The target was the stage 0 sporulation protein A homolog from Clostridia.

Target sequence: MKLRVLVVEDNPLNMELMEELLLAKGWEVSKAFDVEEAKEVLRHGFPDLIFLDIQLPGQDGLSYATQLRREHGEALPPLIAITAHAMKGDEEKMLAAGFDYYLAKPFEFAEFYRVIELALNDINKDVGKA

Starting minibinder sequence: ESEFRKRMRKRIKETYEENGDFESTEELFYNSNGEPIIESAYKQVNEEGFSDERKEKLFKILDYLKEQAKEIKEIMKEVKKEYNQ

Here is the predicted structure of the unmutated complex.
């Protein structure tokens, strides 16, 4: 399956890492380095997955995730939070904001791919239930 | 001095002010076996079956991320020291 993935990440090193890992699977990558770039990408249609860094310059990722979930509800593709450090209640904050999964930085490659597999399995399960 | 360092210091200070806990963030740099995650990632480059060209790009990226992680740890120590004084 050839996935279309949006990565919203302001750190060029993390962006390059994620891009290389996604390209290695033959997937398409759209890159956005802030919320405004992400909005422009999403204007052209939804990808299959969205990685969104919660700590972005300007509008933060938690605030944008809340907006996306409110605007699109179940039509939003799986939304995976990227966080630079663990904080008390991070998981609860991510889920409350509307994220489906989260990934801490730095991450192991197996963990990165595992999160994607989980997101894809939930899509398939939801489709099968309907 | 650097823009990266200024941004990270600001983020770390904001995190501490919200939560009061830096130690859980430092633990993110290690996996459940106590190994630095970046070192585990170097090993995984060889295990994933990447082309030689992609391996070279990934090793270079990991080198830079390793240096970035070291700098984040130093900034965390500096910020923690400021709050303990």
């Amino acid at each position: 399956m050839k996935l279309r993935v949006l990565v919203v990440e302001d750190n060029p090193l993390n962006m390059e890492l994620m891009e290389e890992l996604l390209l290695a699977k033959g997937w398409e990558v759209s890159k956005a380095f802030d919320v405004e770039e992400a909005k422009e990408v999403l204007r052209h249609g939804f990808p299959d997955l969205i990685f969104l860094d919660i700590q972005l310059p300007g509008q933060d990722g938690l605030s944008y995730a809340t907006q996306l979930r409110r605007e699109h509800g179940e039509a939003l593709p799986p939304l995976i939070a990227i966080t630079a450090h663990a904080m008390k209640g991070d998981e609860e904050k991510m889920l409350a904001a509307g994220f489906d999964y989260y990934l801490a930085k730095p991450f192991e490659f197996a963990e990165f791919y595992r999160v994607i597999e989980l997101a894809l399995n939930d899509i398939n399960k939801d489709v099968g239930k309907a | 001095e650097s823009e990266f360092r200024k941004r990270m210091r600001k983020r770390i200070k904001e995190t501490y002010e919200e939560n009061g806990d830096f130690e859980s963030t430092e633990e993110l740099f290690y996996n459940s076996n106590g190994e630095p995650i970046i070192e585990s990632a170097y090993k995984q480059v060889n295990e994933e079956g990447f082309s030689d060209e992609r391996k070279e790009k990934l090793f270079k990226i990991l080198d830079y991320l390793k240096e970035q992680a070291k700098e984040i740890k130093e900034i965390m120590k500096e910020v923690k020291k400021e709050y303990n004084q």

All structures and binding effects described here were predicted by computation, not measured.

## Variant 1: N19D, T25W, I61K

Against the starting design, N19D, T25W and I61K were predicted to make a far poorer binder. Binder Ile61, in helix 4, had rested against target Glu16 and Leu17, and Asn19, in helix 1, against target Met87. Thr25, in the binder's helix 2, had no stable contact. The variant could not be placed reliably on the target. A charge beside the target's leucine may have been costly, but the replacements were not separated, and none was kept.

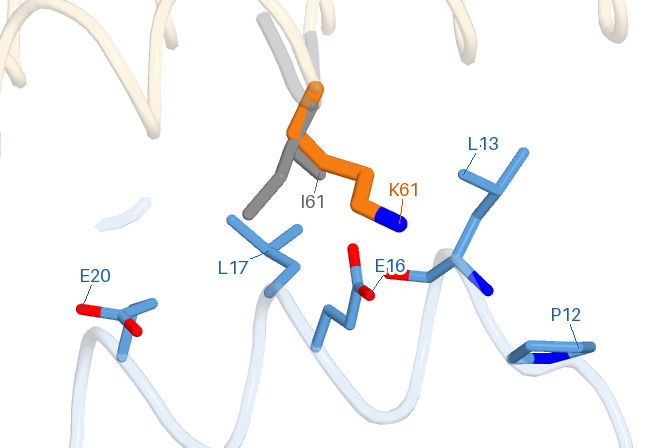
I61K overlaid on the earlier pose, with the old side chain gray, the new one orange, and target Pro12, Leu13, Glu16, Leu17 and Glu20 blue. Dashes in these pictures mark polar contacts in a single prediction; some don't hold up in repeat predictions, and the text doesn't count them.

## Variant 2: F50M

With F50M alone, the binder was expected to be a far looser partner. From the loop between binder helices 3 and 4, Phe50 had touched target Ala24 and Phe109. Methionine is also hydrophobic, yet it gave no dependable binding arrangement. The site therefore seemed to need the flat, rigid surface of a ring, and Phe50 stayed.

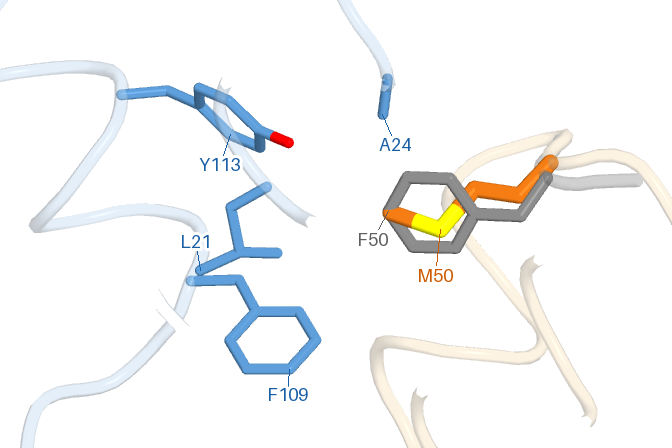
F50M beside target Leu21, Ala24, Phe109 and Tyr113.

## Variant 3: A41V, R54Y, L58N

The combination A41V, R54Y and L58N greatly worsened predicted binding. In binder helix 4, Arg54 had held target Glu20 by a salt bridge and a backbone hydrogen bond while lying along target Leu23 and Ala24. Binder Leu58 had also met that glutamate, and Ala41, in helix 3, had met target Phe109. No trustworthy complex emerged. Losing the positive charge and making position 58 polar were both plausible causes, and the set was dropped.

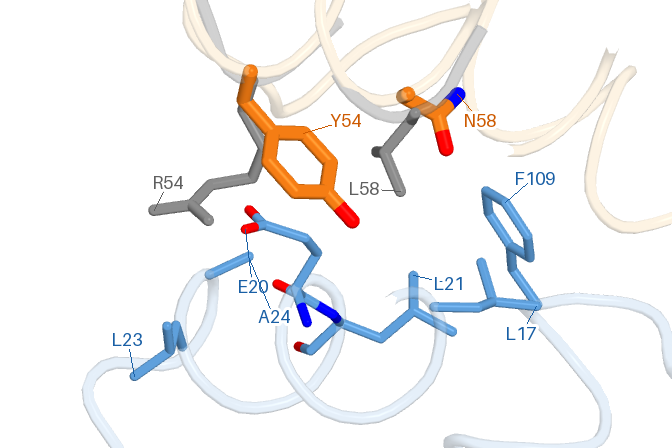
R54Y and L58N overlaid on the earlier pose, near target Leu17, Glu20, Leu21, Leu23, Ala24 and Phe109.

## Variant 4: K57E

For K57E, the computed verdict was a loss. Lys57, in binder helix 4, had lain against target Glu20. With glutamate there, the binder adopted a different pose, in which the new residue only grazed target Ala24. Repulsion between the acidic side chains was a likely explanation, and the lysine was retained.

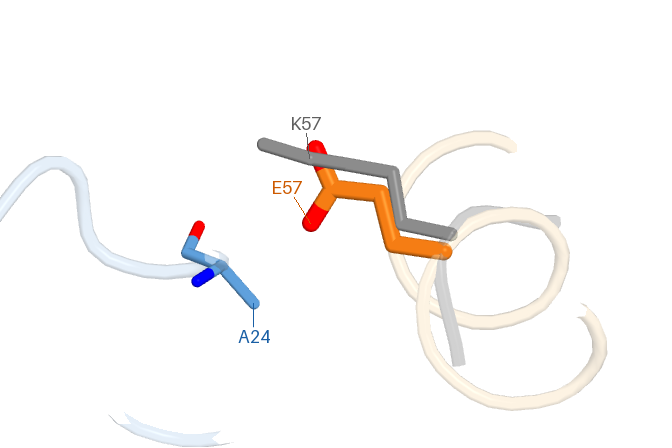
K57E near target Ala24, with the old binder overlaid on the new pose.

## Variant 5: N33D

Compared with the starting design, N33D was predicted to give a better binder. Position 33 lay in the loop between binder helices 2 and 3, where neither asparagine nor aspartate touched the target consistently, so the contacts did not explain the gain. This variant became the best design so far.

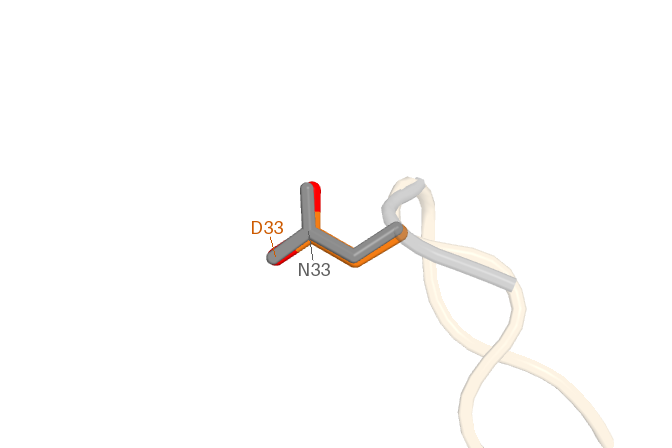
N33D, with no target residue close enough to be drawn.

## Variant 6: T25I, Q68R

Once T25I and Q68R were built in, the binder was modelled as a looser partner. Gln68, in binder helix 4, had hydrogen-bonded to target Asn11 and leaned on target Leu13, whereas arginine lost the bond and merely brushed the leucine. Elsewhere, binder Arg11 exchanged its salt bridge with target Asp10 for a hydrogen bond to target Gln55. Since position 25 still made no lasting contact, a poor fit at 68 seemed the likelier cause. Neither replacement was kept.

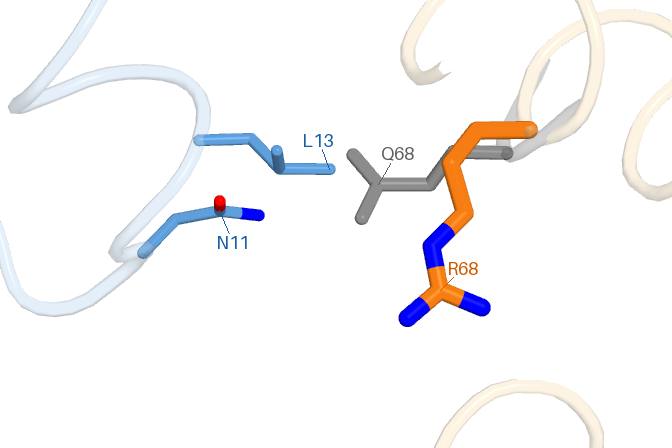
Q68R beside target Asn11 and Leu13.

## Variant 7: A41N, Q44E, Q68E

Together, A41N, Q44E and Q68E improved predicted binding. In binder helix 3, Ala41 had simply touched target Phe109. Asparagine preserved that contact, reached target Glu108, and hydrogen-bonded to the backbone of target Phe107 and Phe109. An amide suits exposed backbone because it can both donate and accept hydrogen bonds.

Binder Glu44 stayed against target Phe109, although in this model it lacked the glutamine's bonds to the backbone of target Phe109 and Ala110. Binder Glu68, unlike arginine, maintained the contacts with target Asn11 and Leu13, while binder Asn19 left target Met87. The new backbone bonds may have supplied the gain, but no replacement was isolated. All three were carried forward.

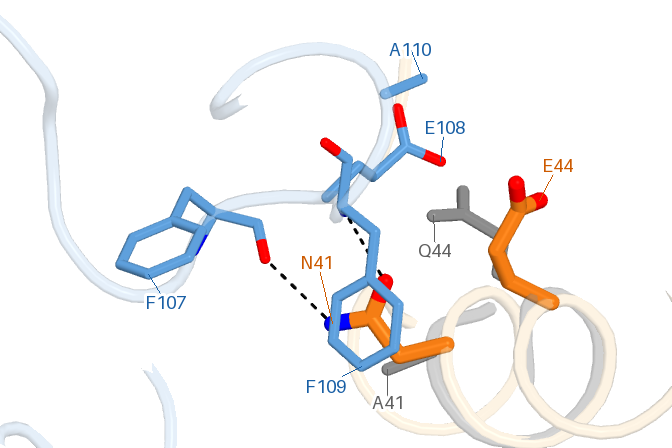
Q44E and A41N along target Phe107, Glu108, Phe109 and Ala110.

## Variant 8: L58A

The prediction for L58A was a large loss. In the best design so far, Leu58 of binder helix 4 contacted both target Glu20 and Phe109. With alanine, the binder had no well-defined placement. A methyl group probably left too much space between these target residues, a reading consistent with the earlier loss in the variant containing L58N. Leucine stayed.

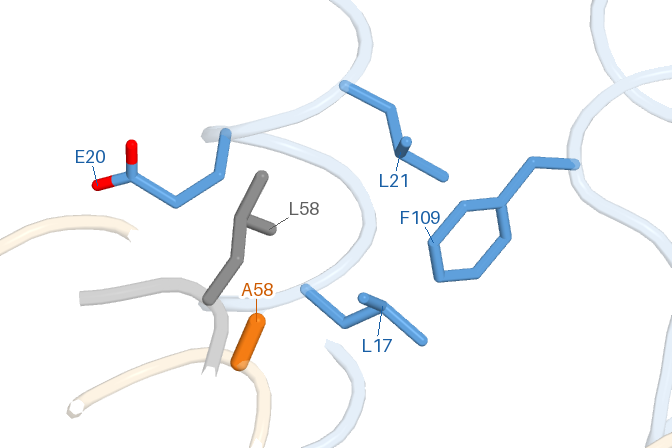
L58A among target Leu17, Glu20, Leu21 and Phe109.

## Variant 9: N31Y, R54K, K57P

Against the best design so far, N31Y, R54K and K57P were predicted to leave a much poorer binder. Tyrosine at binder loop position 31 gave up the asparagine's hydrogen bond to target Glu108. Binder Lys54 still paired with target Glu20 but lacked arginine's backbone bond and its contacts with target Leu23 and Ala24. Binder Pro57 scarcely reached that glutamate, with which Lys57 had by then formed a salt bridge. Proline may also have disturbed helix 4, since it cannot donate a backbone hydrogen bond. All three were discarded.

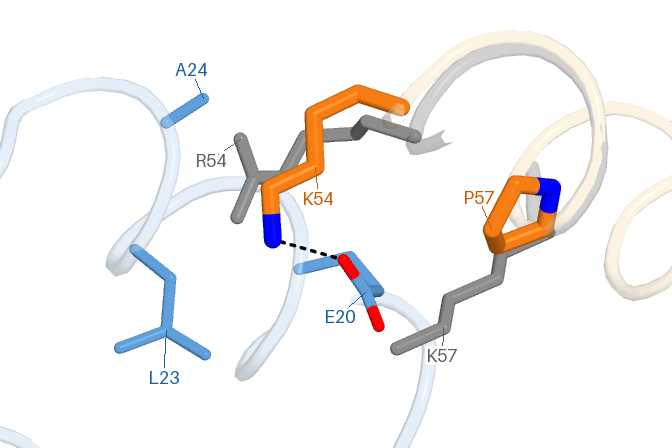
R54K and K57P beside target Glu20, Leu23 and Ala24.

## Variant 10: N46E, E48M

With N46E and E48M, the target was expected to find the binder a tighter partner. Glu48, in the loop after binder helix 3, had made no regular contact, but methionine settled against target Phe109 and Tyr113. Its flexible, nonpolar chain suited these rings and offered the more direct explanation, although the helix 3 replacement at 46, which stayed out of contact, could have contributed. Elsewhere, binder Glu18 reached target Met87, binder Asn19 bonded to the backbone of target Ala86, and binder Phe50 slipped off target Phe109. Both replacements were carried forward.

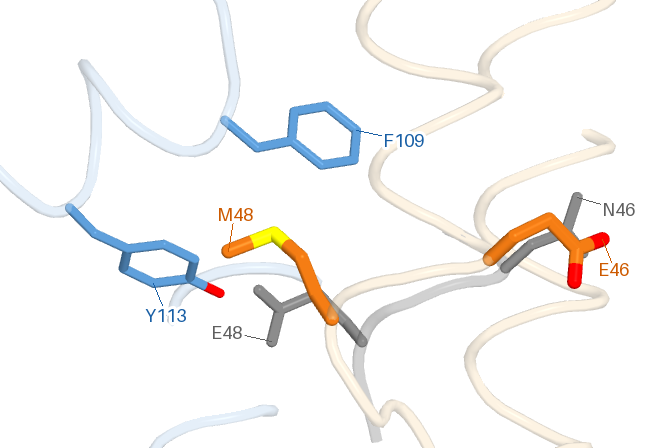
E48M and N46E, with target Phe109 and Tyr113.

## Variant 11: R7K, I37V, Y64G

The set R7K, I37V and Y64G strengthened modelled binding. Lys7, in binder helix 1, preserved the salt bridge to target Asp10. Val37, in helix 3, covered target Pro106, Phe107 and Glu108 as isoleucine had. Gly64, in helix 4, surrendered most of the tyrosine's contact with target Leu13.

These local changes did not account for the gain, which may have come from adjustments elsewhere. Binder Arg11 regained its salt bridge to target Asp10, binder Phe50 returned to target Phe109, and binder Glu44 met target Glu108 in place of Asn41. The recent contacts with target Ala86 and Met87 disappeared. This became the best design so far.

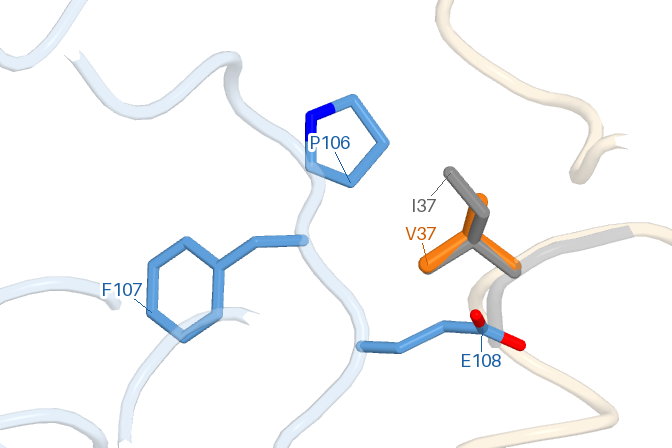
I37V against target Pro106, Phe107 and Glu108.

## Variant 12: E18Y, E44L, V45L

For E18Y, E44L and V45L, the computed result was a heavy loss. By this stage, Glu44 in binder helix 3 was hydrogen-bonded to the backbone of target Phe109 and Ala110. Leucines at 44 and 45 both touched the target phenylalanine, but a leucine side chain cannot form such bonds. In binder helix 1, Tyr18 lost the glutamate's salt bridge to target Lys93, along with its unfavorable approach to target Asp90. Hydrophobic contact apparently did not compensate for the missing polar interactions, and the set was dropped.

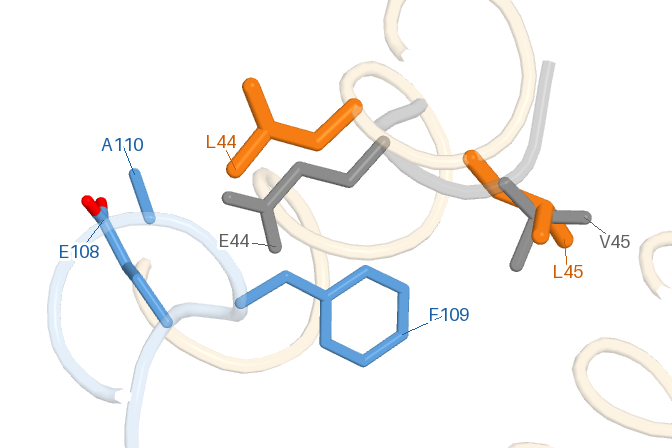
E44L and V45L near target Glu108, Phe109 and Ala110.

## Variant 13: F4M, K57G

Relative to the best design so far, F4M and K57G were predicted to yield a poorer binder. In binder helix 1, Phe4 had only skimmed target Asn11; methionine met target Pro12, while binder Lys7 lost its salt bridge to target Asp10. In binder helix 4, Gly57 abandoned target Glu20. Glutamate, proline and glycine at 57 had each accompanied a loss, suggesting that a helix-compatible positive residue suited this acidic neighbor. Neither replacement was kept.

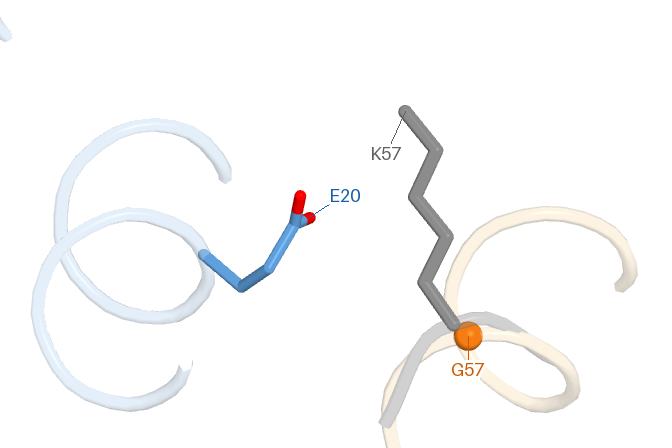
K57G beside target Glu20.

## Variant 14: T15A, E44K, R54E

Carrying T15A, E44K and R54E, the binder was expected to hold the target more loosely. Binder Lys44 remained on target Phe109 without the glutamate's backbone bonds. Binder Glu54 touched target Ala24 but lost target Leu23 and the salt bridge to target Glu20. In binder helix 1, Ala15 shed only marginal contacts with target Gln55 and His85. Either charge reversal could have been responsible, and the variant was set aside.

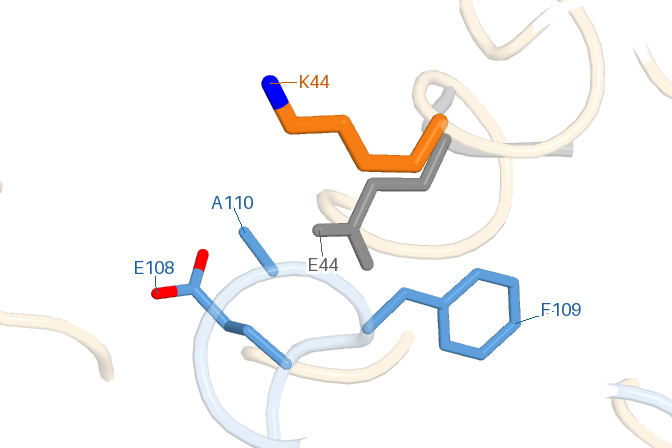
E44K near target Glu108, Phe109 and Ala110.

## Variant 15: E44F, L62I

The pair E44F and L62I weakened predicted binding. Binder Phe44 spread across target Phe109, Ala110 and Tyr113 but made no backbone hydrogen bonds. Ile62, in binder helix 4, touched target Phe109 as leucine had. Binder Glu18 also parted from target Lys93, and binder Leu28 from target Ala84. Aromatic surface at 44 thus seemed worth less than a hydrogen-bond acceptor, though L62I could have shared the cost. Both were discarded.

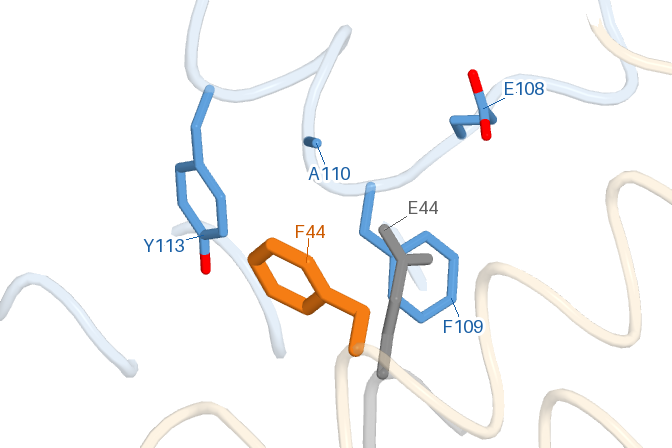
E44F with target Glu108, Phe109, Ala110 and Tyr113.

## Variant 16: S24L, E44R, I61R

The modelled verdict on S24L, E44R and I61R was a large loss. In binder helix 2, position 24 shifted from target Ala86 to target Lys88. Binder Arg44 touched target Phe109 but forfeited the backbone bonds. Binder Arg61 retained contact with target Glu16 and Leu17 and even added a salt bridge to the former. As with I61K, placing charge beside a hydrophobic surface may have been costly, but neither was tested alone. The set was not kept.

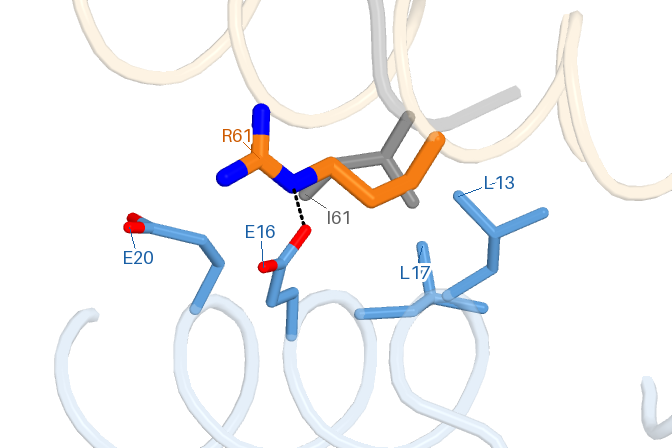
I61R beside target Leu13, Glu16, Leu17 and Glu20.

## What the predictions favored

Variant 11 was the best design overall, with a confidently modelled interface and far better predicted binding than the start. It carried R7K, N33D, I37V, A41N, Q44E, N46E, E48M, Y64G and Q68E.

Final sequence: ESEFRKKMRKRIKETYEENGDFESTEELFYNSDGEPVIESNYKEVEEMGFSDERKEKLFKILDGLKEEAKEIKEIMKEVKKEYNQ

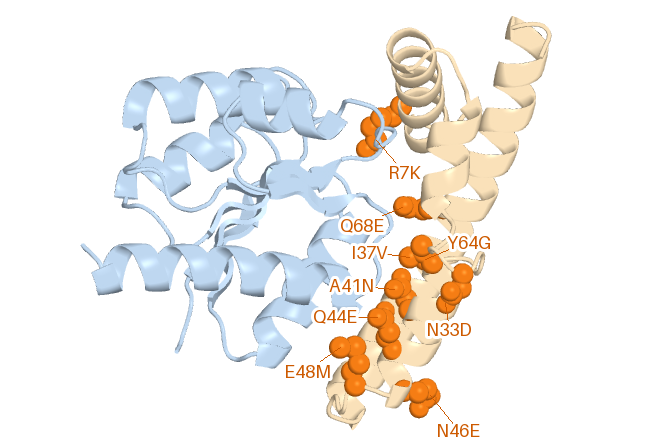
The final complex, with the target pale blue, the binder pale orange, and side chains that differ from the start as orange spheres.

The predictions favored a hydrophobic enclosure around target Phe109 and its neighbors, with an aromatic ring at binder position 50, leucine at 58 and methionine at 48. Single replacements supported the first two most directly. The adjoining target backbone, from Phe107 to Ala110, appeared to prefer polar partners: an amide at binder position 41 and an acceptor such as glutamate at 44.

Target Glu20 was best served by binder Arg54 and Lys57, and target Leu17 by a nonpolar residue at binder position 61. The favored designs also kept a hydrogen-bonding side chain at 68 for target Asn11, and positive residues at 7 and 11 near target Asp10.

The predictions argued against removing the ring at binder position 50, shrinking 58, or placing an acid at 57. With less certainty, because the replacements came in groups, they also disfavored replacing Arg54, helix-breaking residues at 57, positive charge at 61 or 68, and hydrophobic or positive side chains at 44.